Mutating a nanobody against a YwqK family antitoxin

The target is a YwqK family antitoxin from a toxin-antitoxin system of Eubacteriales, possibly a single domain of the protein. The binder is a 125-residue nanobody. All structures and binding effects here are computed predictions, not measurements.

Target sequence: MERTAIDEAIILKKGINFDNLAFEYCSDRILDNYEENGGKPFTGITYELYDNGRISYYCYYVNGFSEGDFVKFYKDGTIRSISKMKRGKCTEETEWYQDGKIKEKGIYNCGICLSNEKWDEQGNLVYEKVSPTESEMLLIKKLSSVNYE

Starting design: QVQLVESGGGSVQAGGSLRLSCAASGQTRRIAYLGWFRQAPGKEREGVAALDRFGSIRYYADSVKGRFTVSLDNAKNTVYLQMNSLKPEDTALYYCAALRVFSPTGYSPSDYGYWGQGTQVTVSA

In silico complex, binder last:
Amino acid sequence: MERTAIDEAIILKKGINFDNLAFEYCSDRILDNYEENGGKPFTGITYELYDNGRISYYCYYVNGFSEGDFVKFYKDGTIRSISKMKRGKCTEETEWYQDGKIKEKGIYNCGICLSNEKWDEQGNLVYEKVSPTESEMLLIKKLSSVNYE
Amino acid sequence: QVQLVESGGGSVQAGGSLRLSCAASGQTRRIAYLGWFRQAPGKEREGVAALDRFGSIRYYADSVKGRFTVSLDNAKNTVYLQMNSLKPEDTALYYCAALRVFSPTGYSPSDYGYWGQGTQVTVSA
Repeated sequence: MERTAIDEAIILKKGINFDNLAFEYCSDRILDNYEENGGKPFTGITYELYDNGRISYYCYYVNGFSEGDFVKFYKDGTIRSISKMKRGKCTEETEWYQDGKIKEKGIYNCGICLSNEKWDEQGNLVYEKVSPTESEMLLIKKLSSVNYE
Repeated sequence: QVQLVESGGGSVQAGGSLRLSCAASGQTRRIAYLGWFRQAPGKEREGVAALDRFGSIRYYADSVKGRFTVSLDNAKNTVYLQMNSLKPEDTALYYCAALRVFSPTGYSPSDYGYWGQGTQVTVSA
């Protein structure tokens, strides 16, 4: 995964601070206002700010669920992580140390970890999961078939 | 804007119990996750337990499973941590924290944007 992001100035100009959004009642779906105030499912970019005014993350939403890039930053504005989202579920995440060395990579399906690697600050691989367990494979199969219903 | 205030810390002998409370105020309807974190002297802050805004459990640290229970009272906007069978290793400053957007892990302190001041828990041998 490439360590790149949309320019902060563009996000601040085109995005909306999460303070202006709300959760739908009994749902993870994000609305552009409280439901009782006529809120509709949000489509667009949202962000939040650190106390120093820099963005802490930005995230794309389509019809109230995260979709596309979910990018998190360190306080100095360097990229901390990039998650690829599909209808509110993470499919891939890469995290870096502040100096840009890789810290963690994960691949997911239906919320289940397919593979994961972690490195220490010296660049040594300190954890590796190369494939799902047999029980995880069965669960992935079940969840994939439910999508037709 | 979310404010978090912890209470219920104190000193207890090993094997004892404590119940921590965290009262949330402000924009509480925009919270996705609430969690408990702790930091022992000389160690990094670590996740202890977390739940989503429906009260569904998202995480327990392996070191506390079976001994600690996190719960949510939505009517009071208060999250609790019931700590049973306490050990000296549980001695730490305990923090309540809140997150307004989805976190893939739910336990990473770096994902949480709102923090309480912390409440001290000391467990003597």

Residues are numbered sequentially along each chain, not by an antibody scheme. The starting design uses all three binding loops. In CDR1, Arg29 pairs with target Glu36, Arg30 hydrogen-bonds to the backbone of target Asp19 and Leu21, and Ala32 rests on target Phe23. In CDR2, Arg53 and Phe54 cover the target loop from Phe23 to Ser27. In CDR3, Arg100 forms salt bridges with target Asp19 and Glu48, and Asp111 with target Lys72 and Arg80. Between them, Val101, Phe102 and Pro104 lie against a largely hydrophobic surface that includes target Phe18, Tyr57, Phe70, Met85 and Cys90.

Variant 1. With Phe102Pro, the binder is predicted to hold the target more firmly. This CDR3 position trades contact with target Met85 for contact with target Phe23. Nearby, Ser103 gains a hydrogen bond to target Lys72, Pro104 reaches target Phe70, and Arg100 settles against target Asp19. Proline restricts the backbone, so it may favor a loop shape that seats its neighbors better. The mutation is kept.

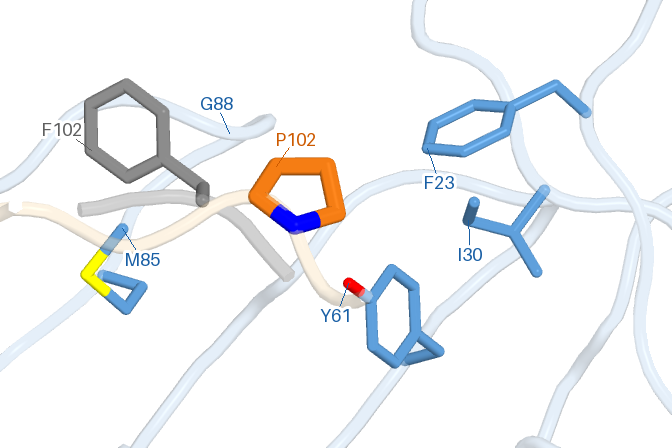
Phe102Pro near target Phe23, Ile30 and Met85, with the old side chain gray, the new one orange and target residues blue. Here and below, any dashes link polar atoms that lie close in one sampled model; some don't hold up in repeat predictions, and the text doesn't count them.

Variant 2. Under Ser108Thr/Ser110Gln, predicted binding is better. CDR3 position 108 only grazes target Arg80 before and after, while position 110 goes from resting against that arginine to grazing it. These contacts do not explain the gain, and neither mutation can be credited alone. Both are carried forward.

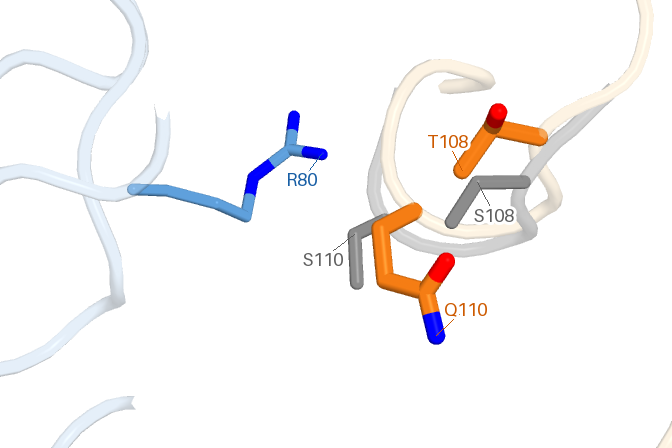
Ser108Thr and Ser110Gln beside target Arg80.

Variant 3. When Arg29Thr/Pro102Leu/Ser103Arg is introduced into the best design so far, modelled binding declines sharply. Thr29 loses the salt bridge to target Glu36 and most of the contact with target Tyr34. Leu102 keeps target Phe23 but exchanges target Ile30 for Asp28. Arg103 replaces a hydrogen bond to target Lys72 with a positive charge close to that lysine. Lost attraction, added repulsion and a looser loop could all contribute. The variant is dropped.

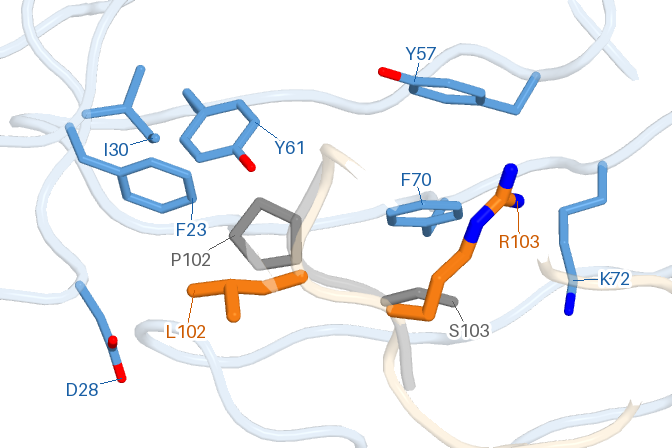
Pro102Leu and Ser103Arg among target Phe23, Asp28, Phe70 and Lys72.

Variant 4. Arg53Leu/Phe54Tyr/Pro102Glu is predicted to make a far poorer binder than the best design so far. Leu53 has no lasting contact, whereas arginine lies on target Phe23 and hydrogen-bonds to the backbone of target Ser27. Tyr54 keeps the contacts of phenylalanine and adds its own bond to that backbone. Glu102 leaves target Phe23 and Ile30 for Met85, and the links from Ser103 to target Lys72 and from Pro104 to target Phe70 disappear. With both CDR2 and CDR3 disturbed, the cause is not isolated. None of the mutations is kept.

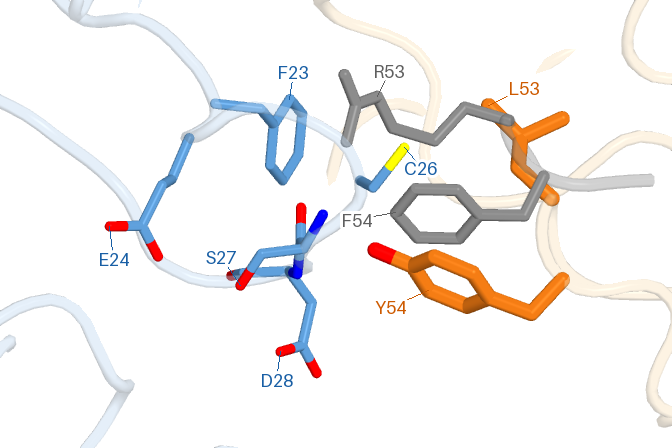
Arg53Leu and Phe54Tyr along target Phe23, Glu24, Cys26 and Ser27.

Variant 5. The computed outcome of Gln110Ser is a large loss in target engagement. Yet the restored serine hydrogen-bonds to target Arg80 through both backbone and side chain, where glutamine only brushes it. Elsewhere, Pro104 loses contact with target Ser83 and Met85. A shift in CDR3 may outweigh the new bonds, but the contacts explain the size of the loss poorly. Gln110 stays.

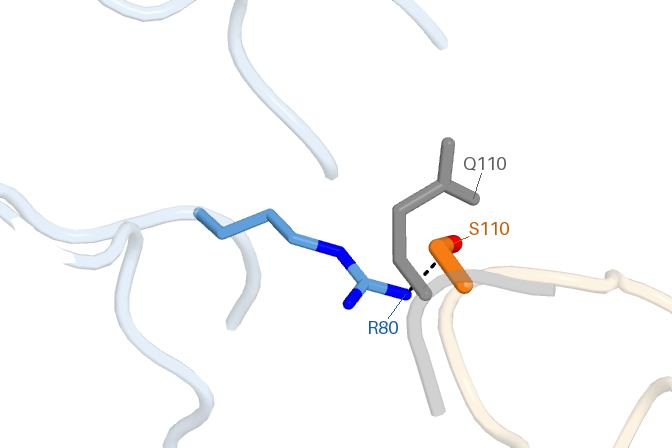
Gln110Ser beside target Arg80.

Variant 6. Set against the best design so far, Asp111Glu is predicted to bind much worse. Aspartate in this CDR3 position pairs with both target Lys72 and Arg80, while glutamate retains only the lysine. Pro104 also slips off target Ser83. The charge is unchanged, so the extra methylene probably puts the carboxylate in the wrong place to serve both partners. Asp111 stays.

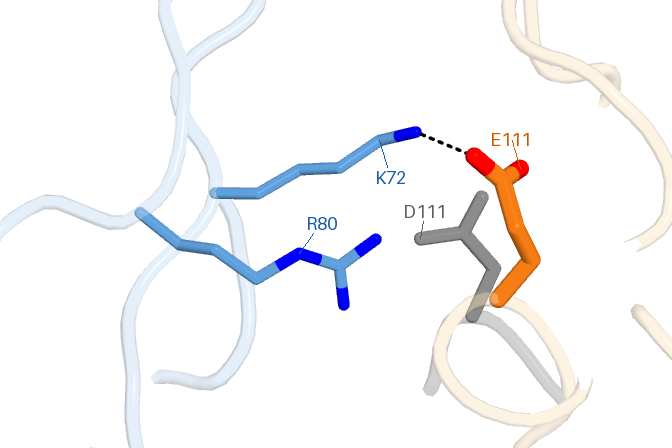
Asp111Glu with target Lys72 and Arg80.

Variant 7. With Ala32Ile/Phe54Lys/Pro104Ala, the binder is expected to hold the target far less firmly. Ile32 keeps target Phe23 and brings a nonpolar group against target Asp28. Lys54 retains target Cys26 but loses Ser27. Ala104 keeps target Cys90 and reaches Tyr108, but gives up Phe70, Ser83 and Met85. Reduced packing in CDR2 and CDR3 is a plausible cause, though the mutations cannot be separated. The variant is set aside.

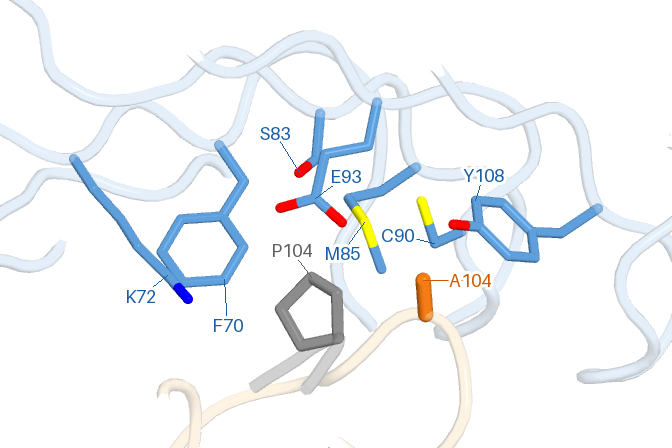
Pro104Ala among target Phe70, Ser83, Met85, Cys90 and Tyr108.

Variant 8. Under Arg29His, predicted binding is worse. Histidine still lies against target Tyr34 and adds a hydrogen bond to it, but the salt bridge to target Glu36 is gone. Shorter and mostly neutral, histidine seems unable to replace the reach and charge of arginine in CDR1. Arg29 stays.

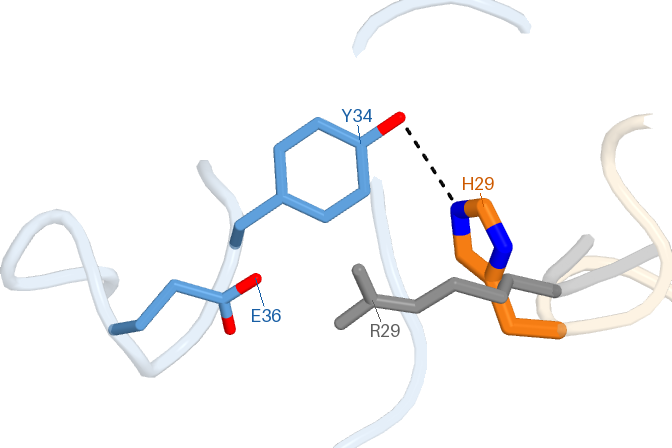
Arg29His with target Tyr34 and Glu36.

Variant 9. When Phe54Ser is introduced, modelled binding falls steeply. The phenyl ring covers target Cys26 and Ser27, which serine only skims. Arg53 loses its bond to the target Ser27 backbone, and like charges approach each other: binder Asp52 nears target Asp28, and binder Arg58 nears target Lys89. The ring may therefore both supply packing and hold CDR2 in position. Phe54 stays.

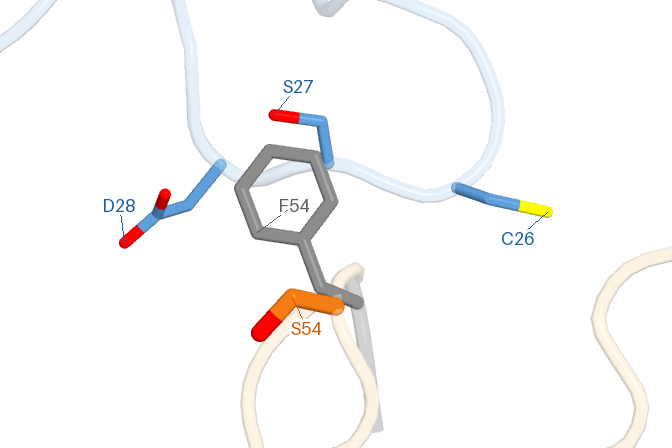
Phe54Ser near target Cys26, Ser27 and Asp28, with the old binder laid onto the new pose.

Variant 10. Arg30Ser/Pro104Arg/Gln110Ser likely makes a better binder than the best design so far, according to the prediction. Arg104 leaves the proline's largely nonpolar patch to form salt bridges with target Glu93 and Glu104, and it lies against and hydrogen-bonds to target Tyr108. Ser30 gives up the arginine's bonds to target Asp19, Leu21 and Tyr34 and touches target Phe18, while Arg29 gains a backbone bond with target Phe23. Ser110 again bonds to target Arg80. Pro102 loses target Phe23, and Ser103 loses target Lys72.

Pairing with the glutamates is an appealing explanation, but no mutation is isolated here. Since Gln110Ser alone is unfavorable in variant 5, either its effect depends on context or the others outweigh it. All three are carried forward.

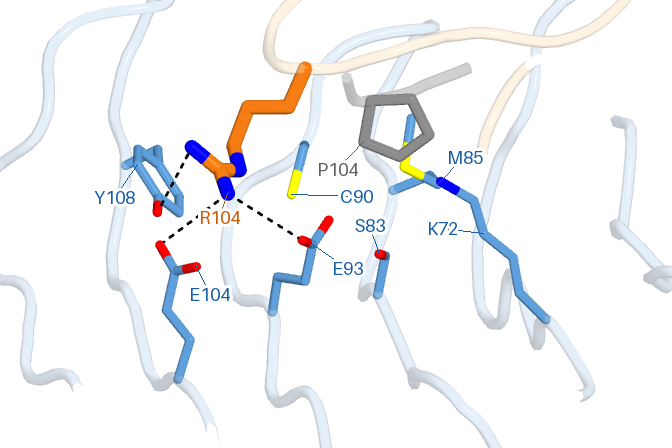
Pro104Arg with target Met85, Cys90, Glu93, Glu104 and Tyr108.

Variant 11. The predicted outcome of Phe54Tyr/Arg100Phe is a large loss in engagement. Phe100 touches the same target residues as arginine, Phe18, Asp19 and Glu48, but cannot form salt bridges with the acids. Tyr54 trades packing against target Ser27 for a bond to its backbone. Pro102 also loses target Phe70 and Met85, and Tyr114 loses its hydrogen bond to target Glu48. The missing charge is the likelier cause, though unproven. Neither mutation is kept.

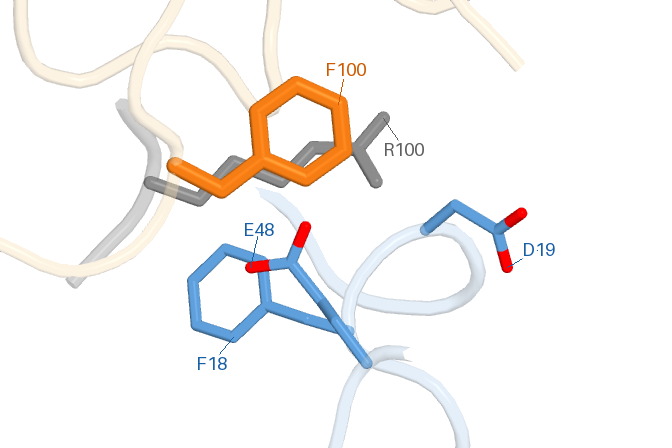
Arg100Phe with target Phe18, Asp19 and Glu48.

Variant 12. Compared with the best design so far, Arg104Ser is predicted to bind worse. Serine makes only faint contact with target Glu93, and the interactions with target Glu104 and Tyr108 vanish. This single change supports the idea that a long, positive side chain contributes here. Arg104 stays.

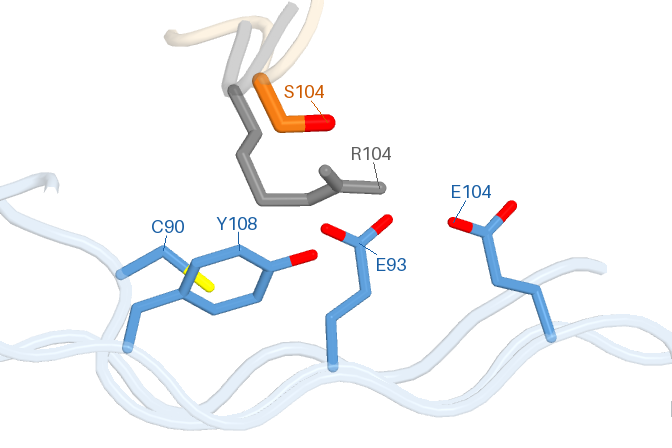
Arg104Ser near target Glu93, Glu104 and Tyr108.

Variant 13. With Arg53Leu, the binder is predicted to hold the target much less firmly. Arginine rests on target Phe23 and donates hydrogen bonds to the backbone of target Glu24 and Ser27. Leucine's side chain cannot donate such bonds and finds no stable contact. This loss may also account for much of variant 4. Arg53 stays.

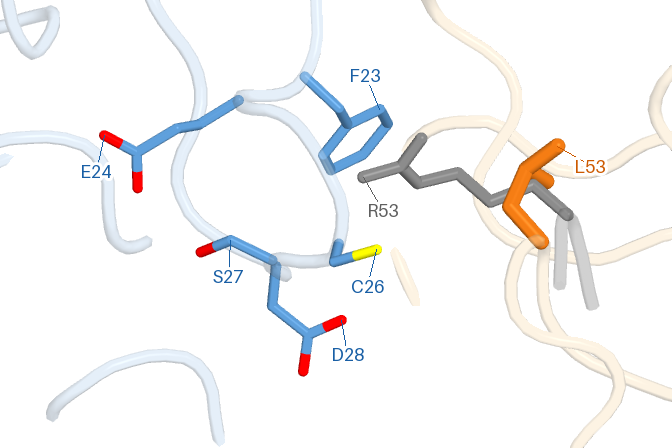
Arg53Leu beside target Phe23, Glu24 and Ser27.

Variant 14. Under Arg100Tyr/Arg104Lys, computed binding is far worse. Tyr100 keeps the packing and hydrogen-bonds to target Asp19, but forfeits the salt bridges to target Asp19 and Glu48. Lys104 pairs with target Glu93 while losing target Glu104 and Tyr108. Pro102 again comes away from target Phe70 and Met85. Both substitutions thin out the charge pairing, and either could drive the result. The variant is dropped.

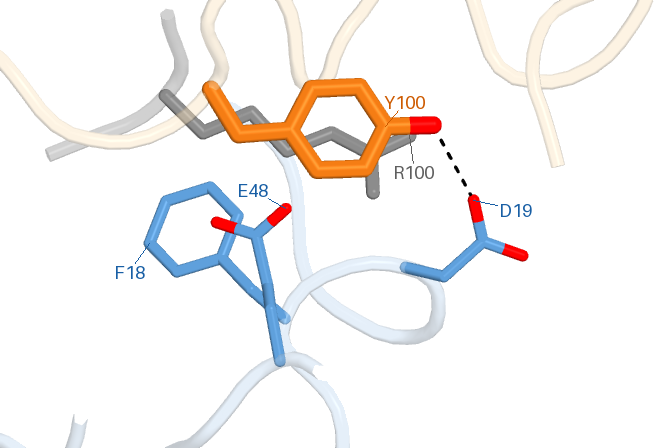
Arg100Tyr with target Phe18, Asp19 and Glu48.

Variant 15. When Arg100Val/Arg104His/Tyr114Leu is introduced, predicted binding declines sharply. The modelled complex is too uncertain for new contacts to be read. The mutations remove both CDR3 arginines that pair with target acids, along with the tyrosine that hydrogen-bonds to target Glu48, which plausibly leaves the loop poorly anchored. None is kept.

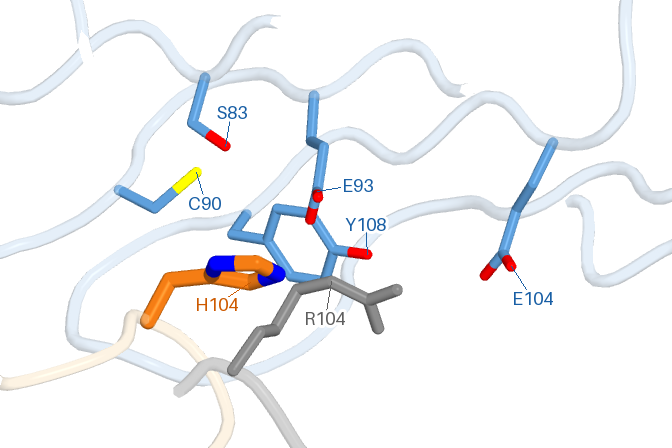
Arg104His near target Glu93, Glu104 and Tyr108.

Variant 16. Leu34Met/Arg100Asp/Thr105Tyr is predicted to make a far poorer binder than the best design so far. No reliable binding arrangement emerges. Beforehand, Leu34 in CDR1 and Thr105 in CDR3 have no persistent target contact, while Arg100 pairs with target Asp19 and Glu48. A negative charge there would be expected to repel both acids, although the other mutations could also disturb the loops. The variant is set aside.

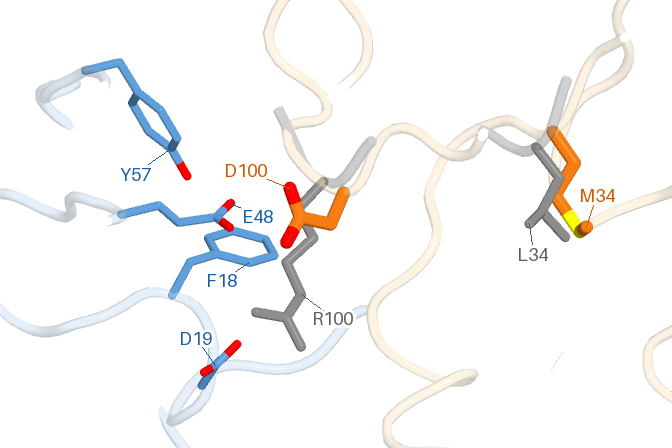
Arg100Asp and Leu34Met, shown with target Phe18, Asp19, Glu48 and Tyr57.

The best design overall is variant 10, which has a confidently modelled interface and is predicted to bind far better than the start. It carries Arg30Ser/Phe102Pro/Pro104Arg/Ser108Thr, with position 110 back at its original serine.

Final design: QVQLVESGGGSVQAGGSLRLSCAASGQTRSIAYLGWFRQAPGKEREGVAALDRFGSIRYYADSVKGRFTVSLDNAKNTVYLQMNSLKPEDTALYYCAALRVPSRTGYTPSDYGYWGQGTQVTVSA

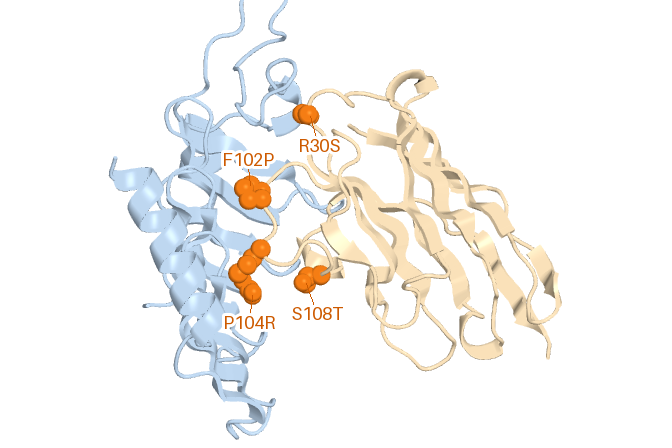
The whole final complex, with the target pale blue, the binder pale orange and side chains that differ from the start as orange spheres.

The predictions favor a binder that meets this target's charged patches with side chains of suitable charge and length. Arginine is preferred at binder position 29 for target Glu36, and at 104 for target Glu93, Glu104 and Tyr108. It also appears preferred at 100 for target Asp19 and Glu48, although every replacement there comes with other mutations. Position 111 favors aspartate, which spans target Lys72 and Arg80.

Along the target loop from Phe23 to Ser27, the models favor Arg53 for backbone hydrogen bonds and Phe54 for packing. Over the hydrophobic surface, proline is preferred to phenylalanine at 102, next to Val101, which is never varied. The choice at 110 remains uncertain and may depend on the rest of CDR3.

The predictions argue against neutralizing those arginines, shrinking Phe54 or lengthening Asp111, and more tentatively against placing like charges opposite target Lys72, Asp19 or Glu48. An added hydrogen bond is no guarantee of better predicted binding when a salt bridge or packing is lost with it.